# Design review: a minibinder for phospholipid N-methyltransferase

The target was phospholipid N-methyltransferase from Cytophagales.

Target sequence: MGNKGTLLKELYTNISTTGAVTFSSKPLVDKMLSYAEFKGAKTIVELGGGDGSITTGIIERMDQDAVLFVFEVNKYFCDVLEKVYPQDNIKIINDSAANLDKYLDGGKADLIFSSLPFSLIDKPTRKEICEKSRDHLLTEGKFIQICYSYLLKYQFKNYFHKIDTHFTLKNFPPAFIMVCD

Starting binder: MKKFIREALKELEKMEELLLEINAKYIKAVLDGDEEKAEKYGKALLQIVADLMKFDKDVDAVIEANQ

All structures and binding effects described here were computed; none were measured.

## The target's Tyr150 helix and Phe172 loop

Predicted affinity after E16K/L52Y stood far below that of the starting design, the initial running best. Binder Glu16 had hydrogen-bonded to target Ser149 and the backbone of Tyr150 and Leu151, while binder Leu52 lay against target Tyr150. The mutant could not be placed reliably. Lysine probably suited the start of that target helix poorly, since exposed backbone amides favor negative charge, but the bulkier Tyr52 may also have contributed.

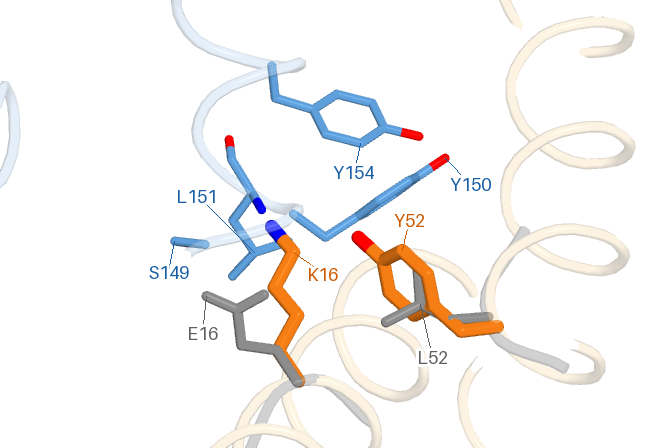
E16K/L52Y on the earlier pose near target Ser149, Tyr150 and Leu151, with old side chains gray, new ones orange and target residues blue. Throughout, dashed lines are the polar contacts of just the one model drawn; some don't hold up in repeat predictions, and the text doesn't count them.

N23S/I27Q appeared beneficial to predicted binding and became the running best. Binder position 23 only grazed target Pro174, before and after. Gln27 kept isoleucine's contacts with target Phe172 and Pro173 and added Pro174. Elsewhere, binder Glu16 reached target Lys4, and binder Leu20 reached target Leu7 and Leu8. The broader packing may have helped, though neither substitution was tested alone.

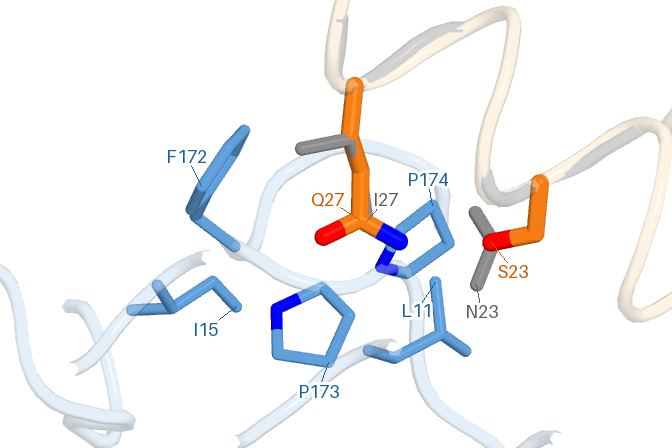
N23S/I27Q near target Phe172, Pro173 and Pro174, with the old binder laid onto the new pose.

When L9Y/L19Q was introduced into the running best, modelled binding was left essentially unchanged, and the pair was not kept. Like the leucines they replaced, binder Tyr9 and Gln19 touched target Tyr154 and Phe176, respectively. Binder Leu20 lost target Leu7 and Leu8 without evident net cost.

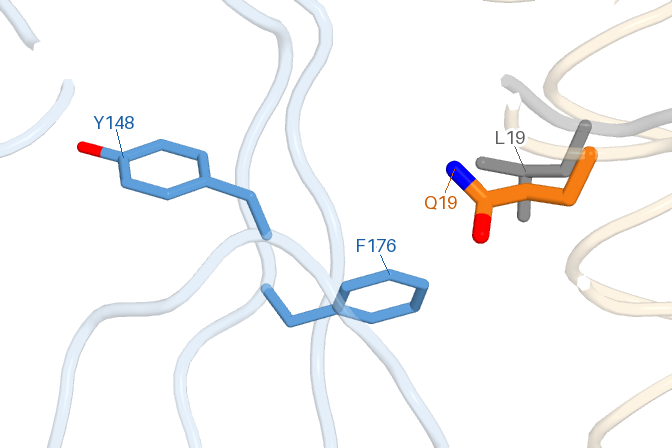
L19Q beside target Tyr148 and Phe176.

## The target's strands and flanking helices

V49Y/M53S left the design a weaker binder in the predictions. Val49 had rested on target Phe167 and Phe176; tyrosine also reached Tyr150, Thr165 and His166 and hydrogen-bonded to the Thr165 backbone. Ser53, however, gave up nearly all of methionine's packing against target Tyr150, Thr165 and Phe176. The new ring apparently could not offset this and the packing lost elsewhere.

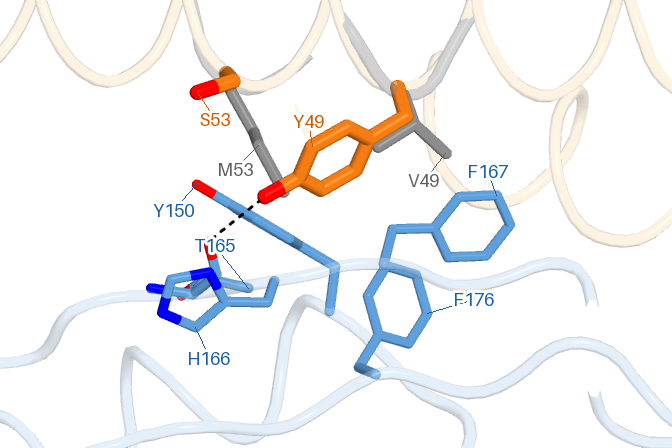
V49Y/M53S near target Tyr150, Thr165, Phe167 and Phe176, with the old binder laid onto the new pose.

Once E13S/D56Y was made, the computed interaction was severely undermined, and no dependable binding mode emerged. Binder Glu13 had touched target Leu151, while binder Asp56 had hydrogen-bonded to target Tyr150 and Tyr154 and formed a salt bridge with Lys153. Replacing that compact charge with a large neutral ring was the likelier cause.

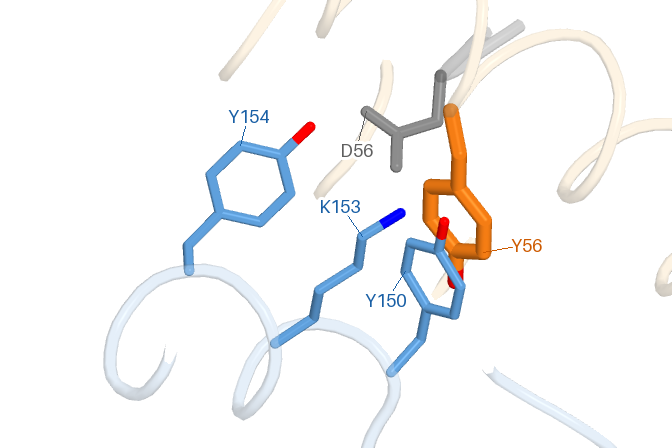
D56Y on the earlier pose, beside target Tyr150, Lys153 and Tyr154.

Expected affinity after L20M/Q27T stood level with that of the running best, which was retained. Met20 traded leucine's contacts with target Lys4, Leu7 and Leu8 for Ser149, and the shorter Thr27 only brushed target Pro173 and Pro174. Neither set of lost contacts seemed essential.

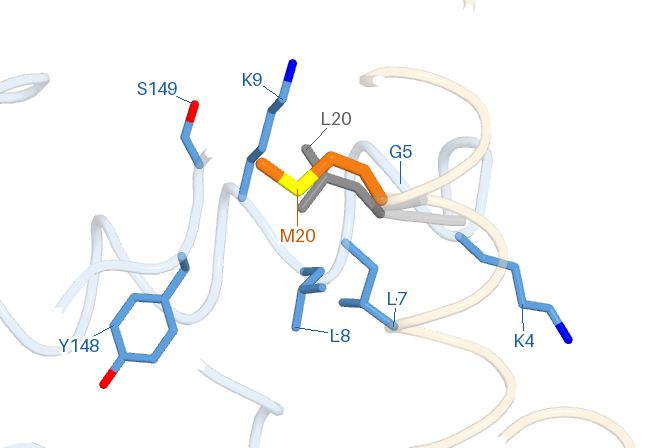
L20M among target Lys4, Leu7, Leu8 and Ser149.

Q27L/V49I appeared strongly detrimental to predicted binding. Both positions kept their target partners: Phe172, Pro173 and Pro174 for Leu27, and Phe167 and Phe176 for Ile49. Binder Leu45, however, lost target Phe167 and Pro174. Isoleucine's extra methyl group may have displaced this neighbor, though the contacts did not explain so large a drop.

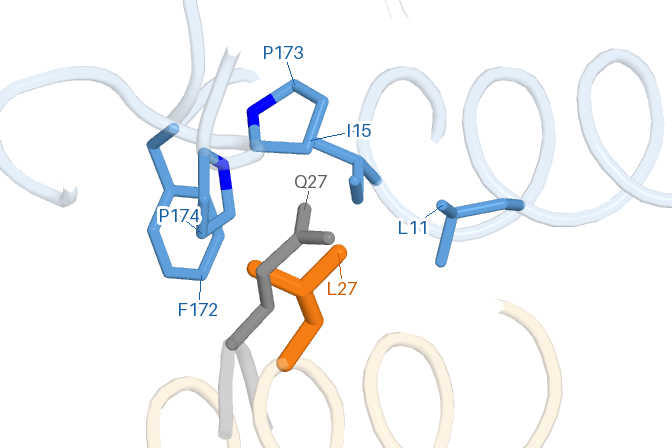
Q27L beside target Phe172, Pro173 and Pro174.

## The middle of the binder's first helix

When E13G/E16M was introduced, modelled binding was greatly weakened. Gly13 lost glutamate's contact with target Leu151. Met16 lay against target Ser149, Tyr150 and Leu151 but made none of the carboxylate's hydrogen bonds, and the binder shifted. Those missing bonds probably mattered, although glycine could also have loosened the binder's helix.

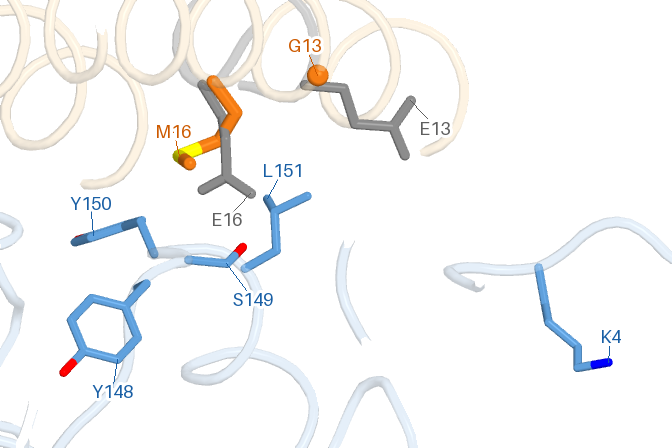
E13G/E16M near target Ser149, Tyr150 and Leu151.

E13L/S23Y left the design a much weaker predicted binder. Leu13 still touched target Leu151. Tyr23 reached well beyond serine, meeting target Leu11, Tyr148 and Pro174 and hydrogen-bonding to the Pro174 backbone. Meanwhile, binder Leu9, Gln27 and Leu45 lost target Tyr154, Pro174 and Leu169, respectively, suggesting that the ring was accommodated at the expense of other packing.

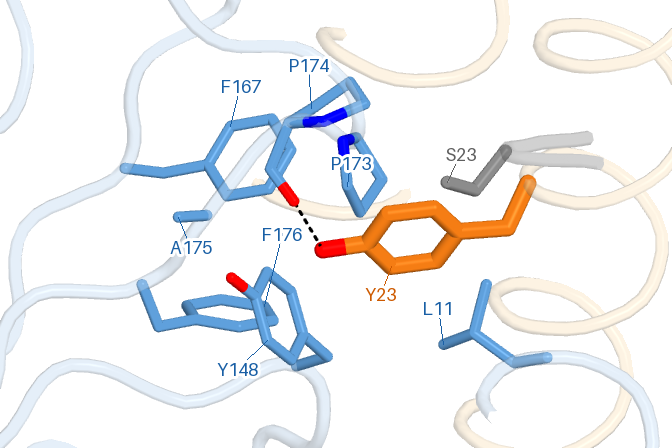
S23Y among target Leu11, Tyr148 and Pro174.

Once E16Y/M53N was made, the predicted interaction was badly undermined. Tyr16 kept only target Leu151, forfeiting glutamate's hydrogen bonds. Asn53 replaced methionine's packing with hydrogen bonds to target Tyr150 and the Thr165 backbone. The binder shifted again, consistent with an acid at position 16 holding it in register.

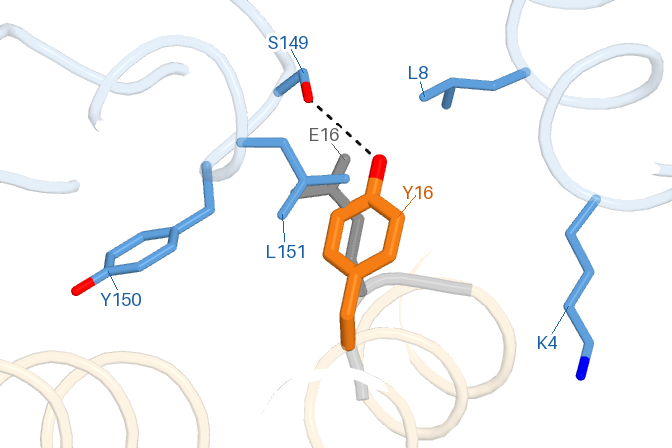
E16Y beside target Ser149, Tyr150 and Leu151.

## The edges of the interface

Computed affinity after L20F/L46N stood level with that of the running best, and the mutant was set aside. Phe20, like methionine earlier, left target Lys4, Leu7 and Leu8 for Ser149. Asn46 only skimmed target Phe167 and Leu169, where leucine had packed. Both binder positions therefore looked fairly tolerant.

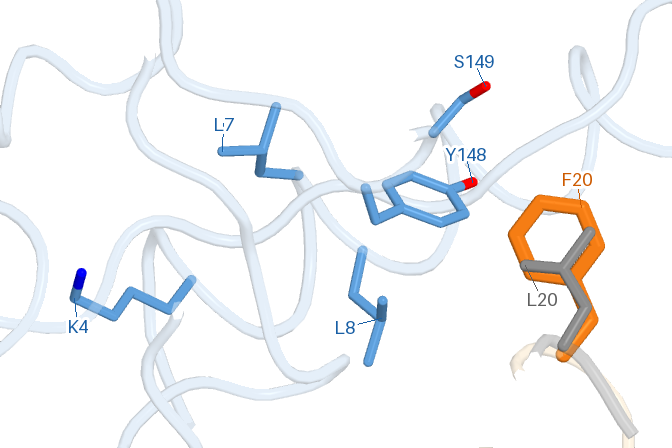
L20F near target Lys4, Leu7, Leu8 and Ser149.

L46K/V49I appeared detrimental to modelled binding. Lys46 kept target Leu169 but lost Phe167, while Ile49 retained valine's partners. As in the earlier mutant containing V49I, binder Leu45 came away from target Phe167. The repetition pointed to crowding by isoleucine, although V49I was never tested alone.

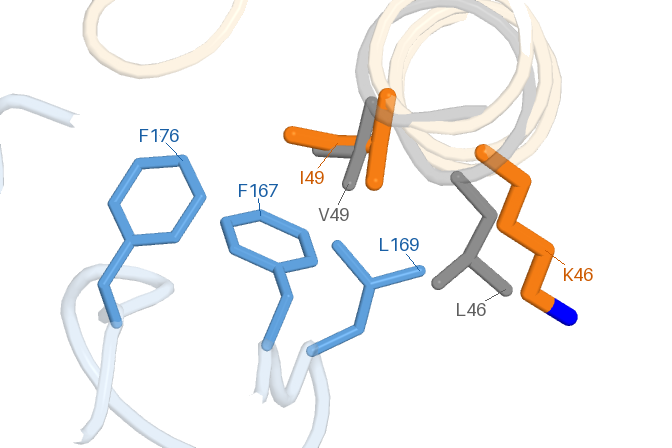
L46K/V49I against target Phe167, Leu169 and Phe176.

When E21W/L31V was introduced, predicted binding was left essentially unchanged, and neither substitution was carried forward. Binder Glu21 had scarcely reached target Leu7, and tryptophan found no lasting partner. The smaller Val31 preserved leucine's hydrophobic contact with target Phe172.

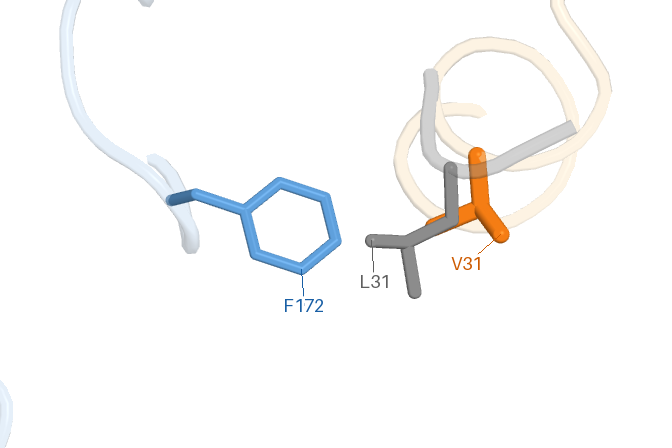
L31V beside target Phe172.

## The target segment from Tyr148 to Lys157

E16D/Q27T left the design a stronger predicted binder and became the running best. Asp16 kept the hydrogen bonds to target Ser149 and the Tyr150 backbone, while giving up the Leu151 backbone bond and the Lys4 contact. Thr27 touched target Phe172 and Pro173 but lost Pro174, and binder Tyr26 gained target Phe172. Because Q27T had been neutral alongside L20M, the shorter, less flexible acid was a plausible but unproven source of the gain.

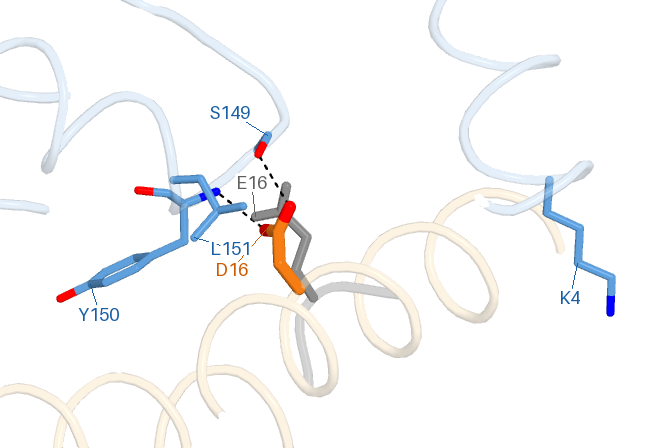
E16D near target Lys4, Ser149, Tyr150 and Leu151.

Once L19Q/L52I was made, the computed interaction was strengthened, and this mutant became the running best. Gln19 kept leucine's packing against target Phe176 and added a hydrogen bond to the Tyr148 backbone. Ile52 stayed on target Tyr150, while binder Thr27 lost target Phe172 and Pro173. L19Q had formed no such bond in the neutral L9Y/L19Q mutant, so any benefit from it may have depended on binder Asp16 or Ile52.

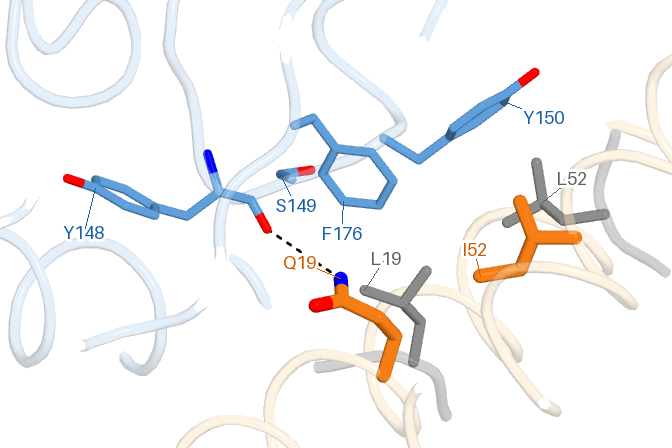
L19Q/L52I near target Tyr148, Tyr150 and Phe176.

Predicted affinity after E17D/D56L stood far below that of the running best. Binder Glu17 had hardly touched target Asn3, whereas Asp17 formed a salt bridge with target Lys4. Leu56 still lay against target Tyr150 and Tyr154 but lost the hydrogen bonds to them and the salt bridge to Lys153. Together with the D56Y mutant, this suggested that the site needed a carboxylate as well as packing.

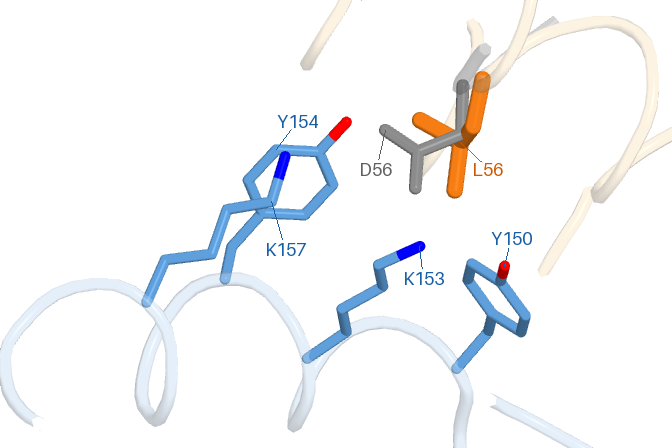
D56L among target Tyr150, Lys153 and Tyr154.

## The whole interface

The best design overall carried E16D/L19Q/N23S/I27T/L52I. It was predicted to bind far better than the starting design, with a confidently modelled interface.

Final binder: MKKFIREALKELEKMDELQLEISAKYTKAVLDGDEEKAEKYGKALLQIVADIMKFDKDVDAVIEANQ

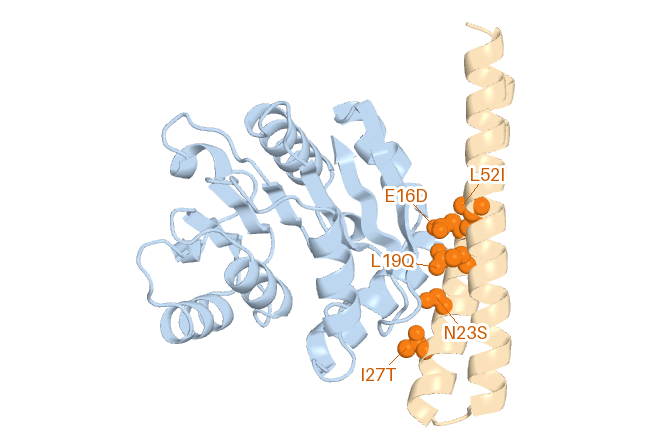
The final complex, with the target pale blue, the binder pale orange and side chains that differ from the start as orange spheres.

The predictions favored acidic anchors at binder positions 16 and 56. Asp16 engaged target Ser149 and the Tyr150 backbone, and Asp56 engaged target Tyr150, Lys153 and Tyr154. Every mutant lacking either acid fared far worse, although each carried a second substitution.

Over target Thr165, Phe167 and Phe176, the predictions favored closely fitting hydrophobic side chains: a small valine at binder position 49 and methionine at 53. The best combination also had isoleucine at 52 against target Tyr150, a hydrogen-bonding glutamine at 19, a small residue at 23 and a polar one at 27. Binder Leu12, Tyr26, Val30 and Leu45 supplied further packing, and binder Asp60 paired with target Lys157, but none of these was varied. Binder positions 9, 20, 21 and 31 tolerated the substitutions tried.

The predictions argued against removing either anchor, enlarging binder position 23 or 49, or placing a short polar residue at 53, even where the replacement made new contacts of its own.